Scientist: The target is a MaoC-like domain-containing protein from Alphaproteobacteria.

Target sequence: MGHNTMSDNQAGLVDFAMFRPGENVGTSEWVTVDQPMISGFGDITLDPDPMHVDPEWAAENSAFGRTIAFGFLTMSLLTHLLHSAMGDSNDREHADVGYFLNYGFDRMRLVSPIPVDSRVRGHFKTLENYTDEKDRQMVKFECHIEIEGEERPALIGEWLAIWINK

Starting binder: MLSEEILKVLDFYIEYMVMPGLDEDVIKKLGDGIEDLDDYFAYEARRFKKFYKKSGWNPDGIELTDEEVEEVKEYLRKKFQ

Here is the predicted structure of the unmutated complex.
């Protein structure tokens, strides 16, 4: 009897209180950063830098010998990686109960470039969970993007999101 | 002294692989054995050896000698001192 909780956090529900400070949110599945992804990002962001979008140029003019991801492409993956870390079914139930509004970062660093065809994954931990002075429900994630086989991450950050109840 | 071939790759490595992560907070998160910048430059010199072997500008896959790795460490120290 004494440990009976009737919280909305029962199986299949995700809400603001589930993001407890100090607890892991999870680790995403691997994502391959391939040339179509990199070149597509360059197209939509109007950035034609051949280091990223031109494999023939990179083969001759880059010590990598191949293209690398845009730094902002690396950052843009965070939303997908977070959803993957939480599980796909959680994403749909977030939409029914509530969702995160992307707000910003207290700190973010692009640390290592991602060579084309590398696999990456995200690691997420709740650093803070609080109500701010405007009564917004805030979560700060401690996150990094791992490059498979590398000790140095592609990105580290303290990512701020606003939880919006449906 | 490091050859011009090695220095060309090293300068690229510094620009893309060292400069973005040259922050105390990033360095400390790299893990065990990195207590100061000297440890960090030793770490980066060993990583550069691996990078150089696979570099597109080193098609024969020539490996740096231990002496060349030490020279890389000193080059990094001088540059970021």
């Amino acid at each position: 009897m004494g440990h009976n909780t009737m919280s909305d956090n029962q199986a299949g529900l995700v809400d603001f209180a589930m993001f407890r400070p100090g607890e892991n949110v999870g680790t995403s599945e691997w994502v391959t950063v391939d040339q179509p992804m990199i070149s597509g990002f360059g197209d939509i962001t109007l950035d034609p830098d051949p280091m990223h979008v031109d494999p023939e140029w990179a083969a001759e003019n880059s010590a990598f010998g191949r293209t690398i991801a845009f730094g902002f492409l690396t950052m843009s993956l965070l939303t997908h990686l977070l959803h993957s870390a939480m599980g796909d079914s959680n994403d749909r139930e977030h939409a029914d109960v509530g969702y995160f509004l992307n707000y910003g970062f207290d700190r973010m660093r692009l640390v290592s470039p991602i060579p084309v065809d590398s696999r990456v994954r995200g690691h997420f931990k709740t650093l803070e969970n609080y109500t701010d002075e405007k009564d917004r429900q805030m979560v700060k994630f401690e996150c990094h993007i791992e490059i498979e086989g590398e000790e140095r991450p592609a990105l580290i950050g303290e990512w701020l999101a606003i939880w919006i109840n449906k | 002294m490091l050859s011009e071939e090695i220095l060309k790759v090293l300068d690229f490595y510094i620009e893309y692989m060292v400069m973005p992560g040259l922050d105390e907070d990033v360095i400390k998160k790299l893990g065990d054995g990195i207590e100061d910048l000297d440890d960090y430059f030793a770490y980066e010199a060993r990583r550069f050896k691996k990078f150089y072997k696979k570099s597109g500008w080193n098609p024969d896959g020539i490996e740096l000698t231990d002496e060349e790795v030490e020279e890389v460490k000193e080059y990094l120290r001088k540059k970021f001192q």

Colleague: All structures and binding effects here are predicted, not measured.

Scientist: How would Glu44Arg change the binder's engagement with the target?

Colleague: It is predicted to weaken engagement greatly. Binder Glu44, in helix 3, forms a salt bridge with target Arg152. Arginine would put two positive charges together, a likely cause, though the variant cannot be placed reliably on the target. The starting binder remains the working design.

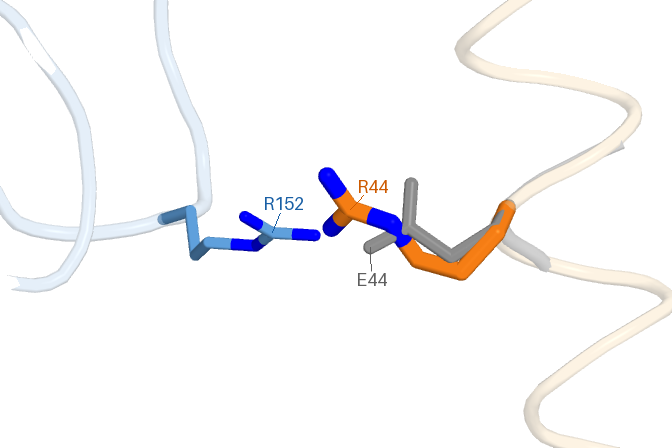
Glu44Arg overlaid on the earlier pose, with the old side chain gray, the new one orange and target Arg152 blue. Throughout, dashed lines are the polar contacts of just the one model drawn; the text counts only contacts that most of the models share.

Scientist: Is the Arg47Asn variant a stronger binder?

Colleague: Yes, it is predicted to be stronger. Binder Arg47, also in helix 3, sits near the like charge of target Arg152. Neutral asparagine rests against that arginine and hydrogen-bonds to target Glu151, probably replacing repulsion with a polar fit. This becomes the working design.

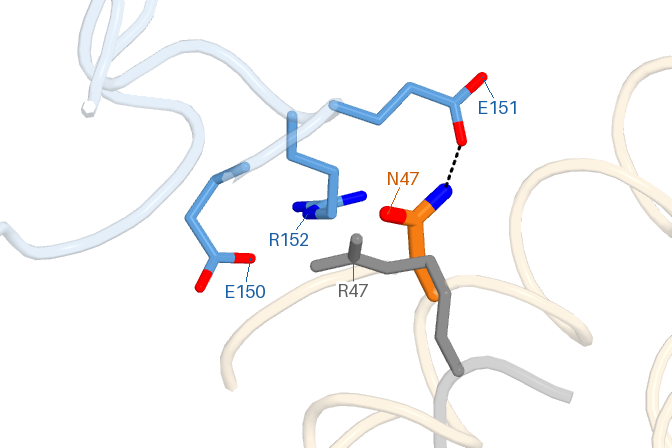
Arg47Asn beside target Glu150, Glu151 and Arg152.

Scientist: Would dropping Glu35Asn mean missing a better binder?

Colleague: No, predicted binding is about the same. Neither side chain at this binder loop position makes lasting contact with the target, and Glu35 stays.

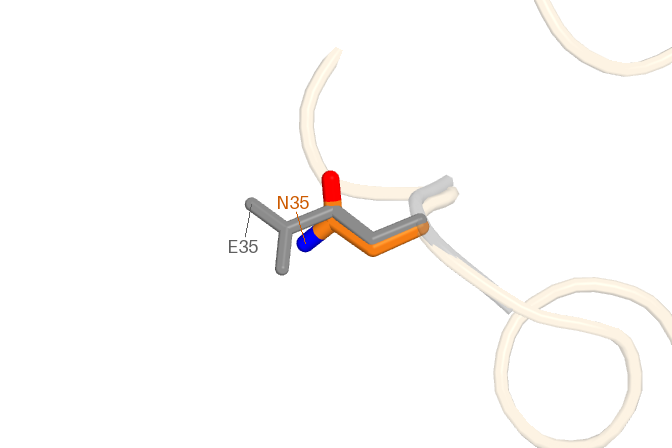
Glu35Asn, with no target residue close enough to draw.

Scientist: How would Tyr16Met + Tyr43Phe change the interaction?

Colleague: The pair is expected to strengthen it. In helix 1 of the working design, Tyr16 has no stable contact, while methionine grazes target Met51, Phe64, Ile68 and Pro113, a nonpolar patch. Binder Phe43 lies against target Glu151 and Arg152, as the tyrosine does. Both changes carry forward, and neither can be credited alone.

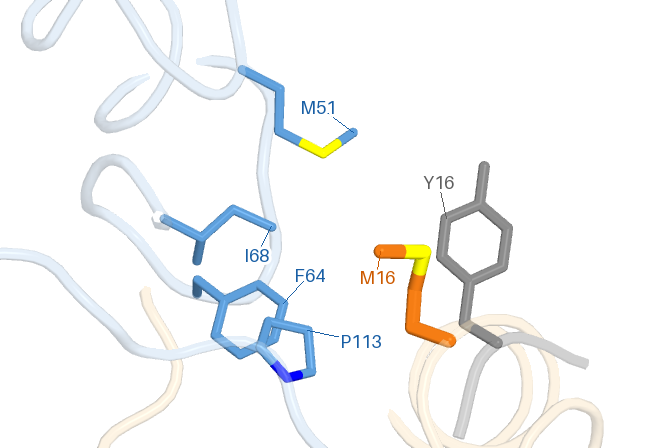
Tyr16Met near target Met51, Phe64, Ile68 and Pro113.

Scientist: What does Tyr13Gln do to engagement?

Colleague: It weakens predicted engagement, so Tyr13 stays. This helix 1 tyrosine just brushes target Arg152, and glutamine loses that touch. Other contacts shift both ways, leaving no clear explanation.

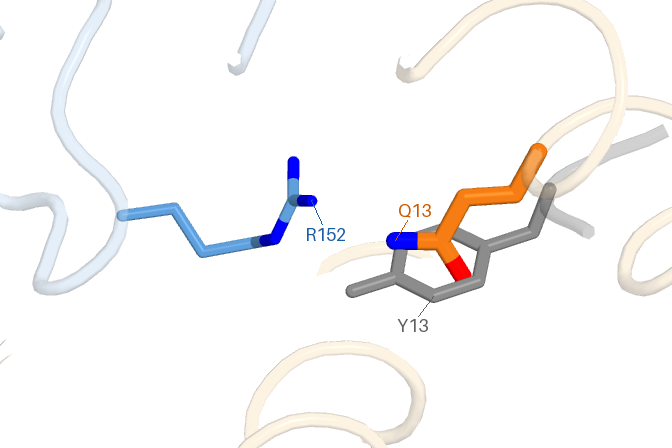
Tyr13Gln near target Arg152.

Scientist: Does Gly56Ser make a stronger binder?

Colleague: No, it is predicted to bind about as well. Binder Gly56, in a loop, makes a backbone-to-backbone hydrogen bond with target Ala63. Serine keeps it and adds bonds to the backbone of target Ser62, Ala63 and Gly65, perhaps merely replacing bonds to water. Gly56 stays.

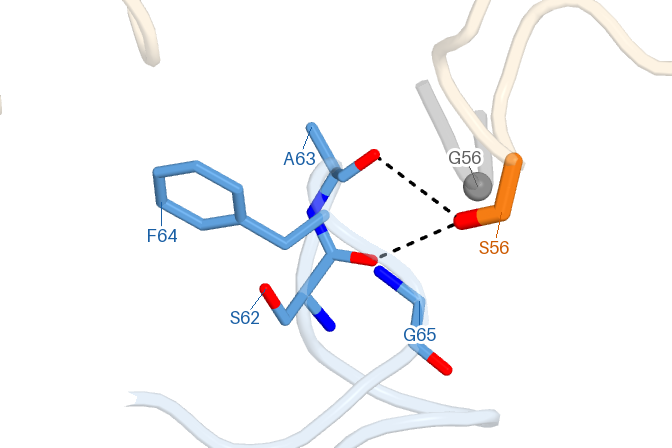
Gly56Ser beside target Ser62, Ala63, Phe64 and Gly65.

Scientist: If I leave out Leu30Gly + Lys50Arg, do I miss a better binder?

Colleague: No, leave it out; predicted binding declines. In helix 2, glycine loses the contact that binder Leu30 makes with target Pro153. Binder Lys50 bonds to the backbone of target Gly149 and pairs with target Glu150, whereas arginine only skims that loop. Either change could be responsible.

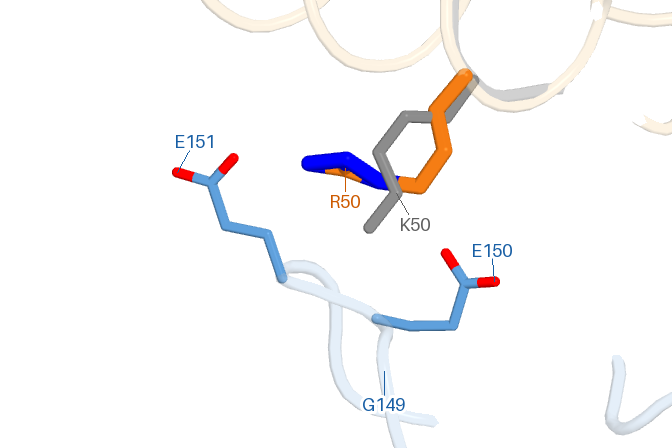
Lys50Arg near target Gly149, Glu150 and Glu151.

Scientist: How would Glu44Tyr affect the interaction?

Colleague: It is predicted to weaken it severely, and no dependable bound arrangement emerges. Tyrosine cannot replace the salt bridge to target Arg152. Since neutral and positive replacements both fare badly, the negative charge itself probably matters. Binder Glu44 stays.

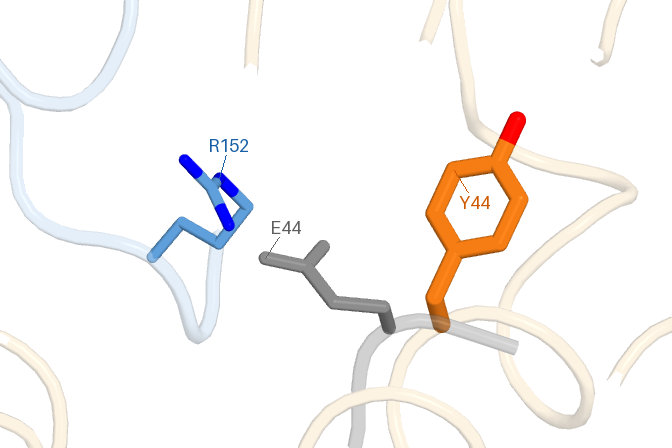
Glu44Tyr overlaid on the earlier pose, beside target Arg152.

Scientist: How would Phe43Gly + Arg46Leu change engagement?

Colleague: Modelled engagement falls sharply, so neither is kept. Glycine removes the ring lying against target Glu151 and Arg152, while leucine loses the salt bridge from binder Arg46 to that glutamate. Glycine may also loosen helix 3, but this trial cannot separate those effects.

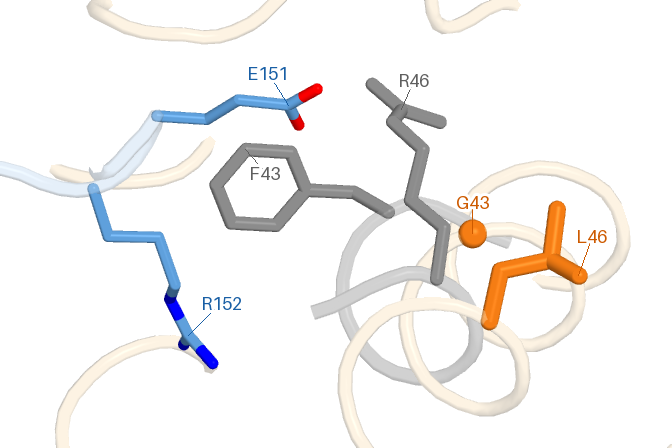
Phe43Gly + Arg46Leu beside target Glu151 and Arg152.

Scientist: Is Met17Asp + Lys29Tyr a stronger binder?

Colleague: No, it is predicted to be weaker. Binder Met17 nestles against target Ser112, Pro113 and Arg152, and its backbone bonds to that arginine. The shorter, charged aspartate only grazes target Val111 and Arg152. At binder position 29, tyrosine trades a salt bridge with target Glu158 for contacts with target His144 and Pro153. The losses apparently outweigh the gains, and neither change is kept.

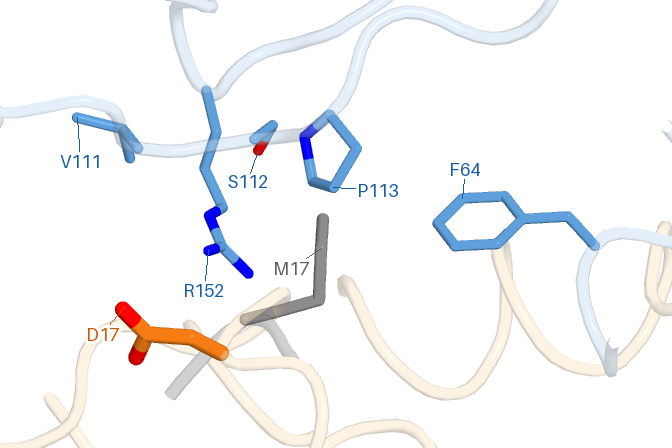
Met17Asp among target Phe64, Val111, Ser112, Pro113 and Arg152.

Scientist: Would skipping Gly56Leu cost me a better binder?

Colleague: No, skip it; predicted binding drops steeply. Leucine keeps the backbone bond to target Ala63 and adds packing against target Ala63 and Gly65, but elsewhere binder Asp23 loses its salt bridge with target Arg109. Since serine is tolerated, leucine's bulk may be shifting how the binder sits.

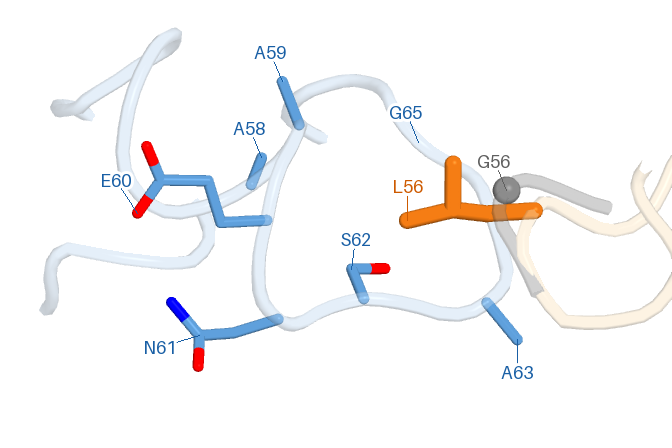
Gly56Leu near target Asn61, Ser62, Ala63 and Gly65.

Scientist: What would Asp23Gly + Trp57Phe do to the interaction?

Colleague: The predictions suggest little difference, so neither is adopted. Both are binder loop positions. Glycine gives up the salt bridge to target Arg109, while phenylalanine preserves tryptophan's packing against target Asn61, Ser62 and Ala63. The bridge looks dispensable and the smaller ring adequate, unless the changes offset each other.

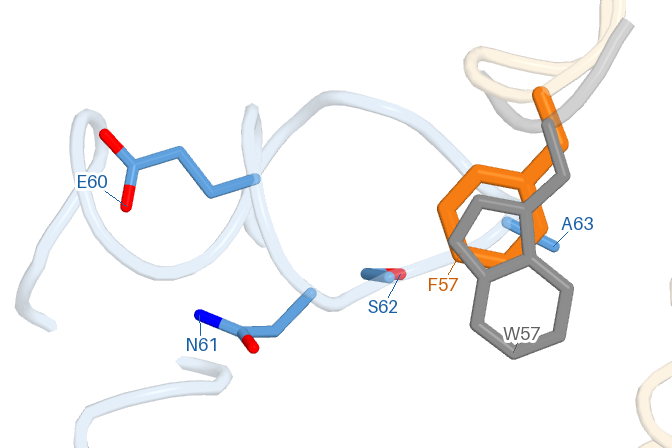
Trp57Phe beside target Glu60, Asn61, Ser62 and Ala63.

Scientist: How does Phe43Ile alter engagement?

Colleague: It greatly weakens predicted engagement. The phenylalanine ring covers target Glu151 and Arg152, but isoleucine scarcely reaches the glutamate, and binder Asn47 loses its hydrogen bond there. A flat aromatic face, which tyrosine also offers, seems to matter more than hydrophobicity alone. Phe43 stays.

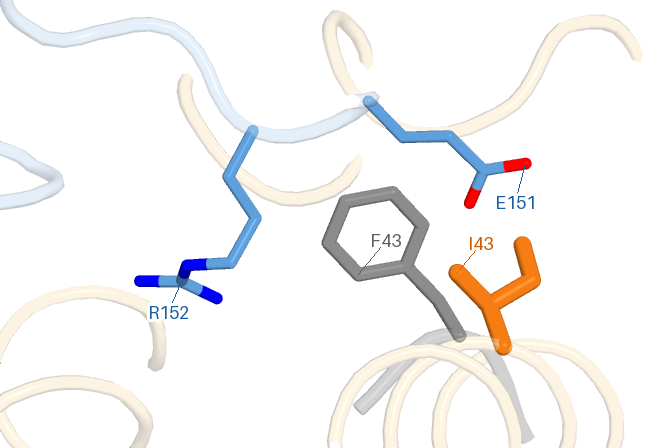
Phe43Ile beside target Glu151 and Arg152.

Scientist: Does Lys50Gln bind more strongly?

Colleague: No, computed binding is much the same. Glutamine loses lysine's bond to the backbone of target Gly149 and its salt bridge with target Glu150, so these seem to contribute little. That hints at Leu30Gly as the problem in the earlier pair, without proving it. Lys50 stays.

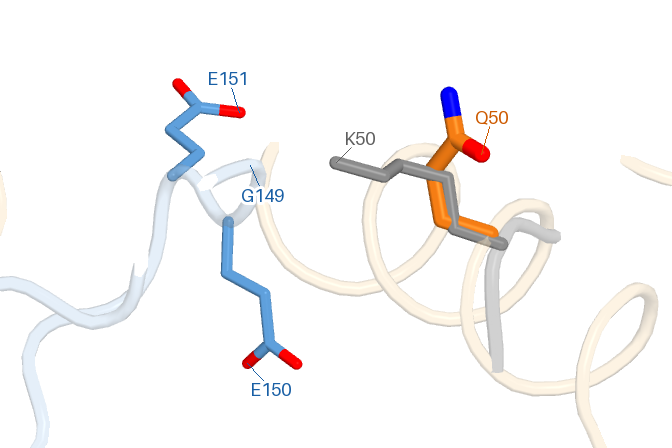
Lys50Gln near target Gly149, Glu150 and Glu151.

Scientist: Would dropping Val18Tyr mean missing a better binder?

Colleague: Yes, keep it; it is predicted to bind better. Binder Val18, in the loop after helix 1, has no persistent target contact. Tyrosine reaches target Leu110 and Val111, plausibly burying more nonpolar surface. Binder Met16 and Met17 also gain packing against target Phe64, although binder Val26 loses contacts. The change joins the working design.

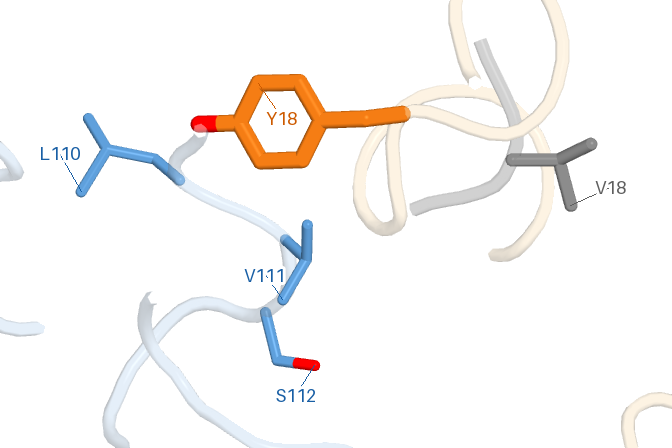
Val18Tyr beside target Leu110, Val111 and Ser112.

Scientist: How would Phe12Val + Trp57Gln change the interaction?

Colleague: The pair is expected to weaken it and is set aside. Both positions still touch target Ala63, but valine in helix 1 loses target Phe64, and glutamine loses target Ser62. Removing the rings probably leaves this loop less well covered, though each change's share is unknown.

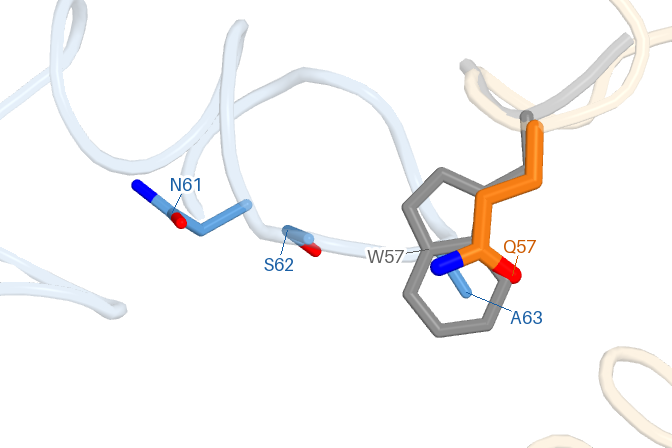
Trp57Gln near target Asn61, Ser62 and Ala63.

Scientist: What does Ile62Lys do to engagement?

Colleague: It leaves predicted engagement about unchanged. Neither residue at this binder loop position holds a target contact, and the shifts around binder Tyr18 bring no evident benefit. Ile62 stays.

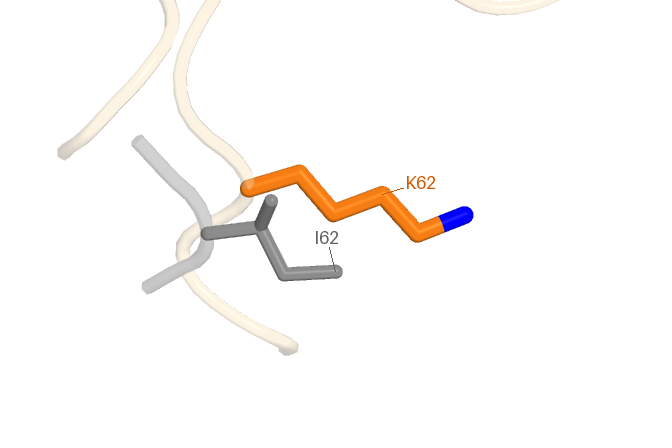
Ile62Lys, with no target residue close enough to draw.

Scientist: Is the Phe51Leu variant a stronger binder?

Colleague: No, it is modelled as weaker. Binder Phe51, in helix 3, rests against target Ala63 and Phe64, while leucine reaches only the latter. The broader ring probably spans this loop better, so Phe51 stays.

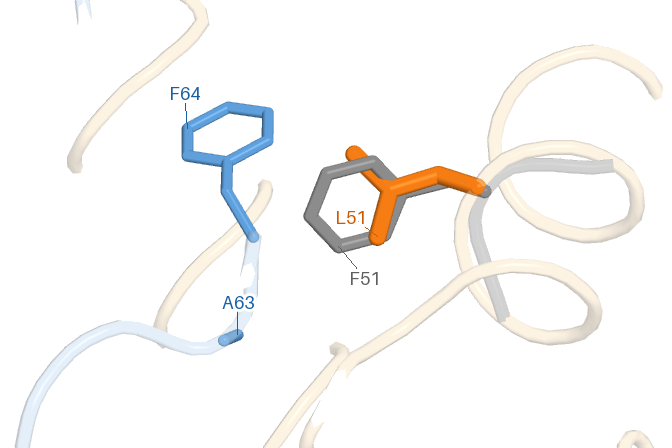
Phe51Leu beside target Ala63 and Phe64.

Scientist: Which design comes out best overall?

Colleague: The one carrying Tyr16Met + Val18Tyr + Tyr43Phe + Arg47Asn. It is predicted to bind far better than the starting binder, with a confidently modelled interface.

Final sequence: MLSEEILKVLDFYIEMMYMPGLDEDVIKKLGDGIEDLDDYFAFEARNFKKFYKKSGWNPDGIELTDEEVEEVKEYLRKKFQ

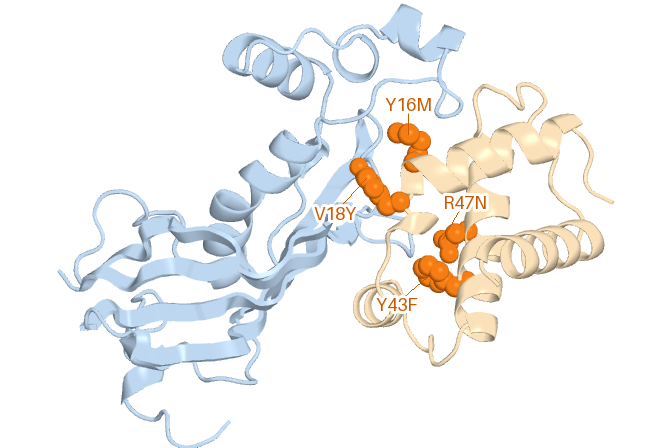
The final complex, with the target pale blue, the binder pale orange and side chains that differ from the start as orange spheres.

Scientist: So what does this target want from a binder?

Colleague: The predictions favor a close fit around target Glu151 and Arg152. On the binder, that means glutamate at 44 to pair with the arginine, an aromatic ring at 43, and neutral, polar asparagine at 47.

They also favor covering two other patches. Target Ser62, Ala63 and Phe64 suit aromatic residues at binder 51 and probably at 12 and 57, with a small residue at 56 making the backbone bond. The target stretch from Leu110 to Pro113 suits tyrosine at binder 18 and probably methionine at 17. Binder Met16 and Leu30 look worth retaining, though their evidence comes only from paired changes. Binder positions 35, 50 and 62 tolerate the replacements tried.

The predictions argue against losing the binder's negative charge at 44, placing a positive charge at 47, putting a bulky side chain at 56, or giving up the rings at 13, 43 and 51.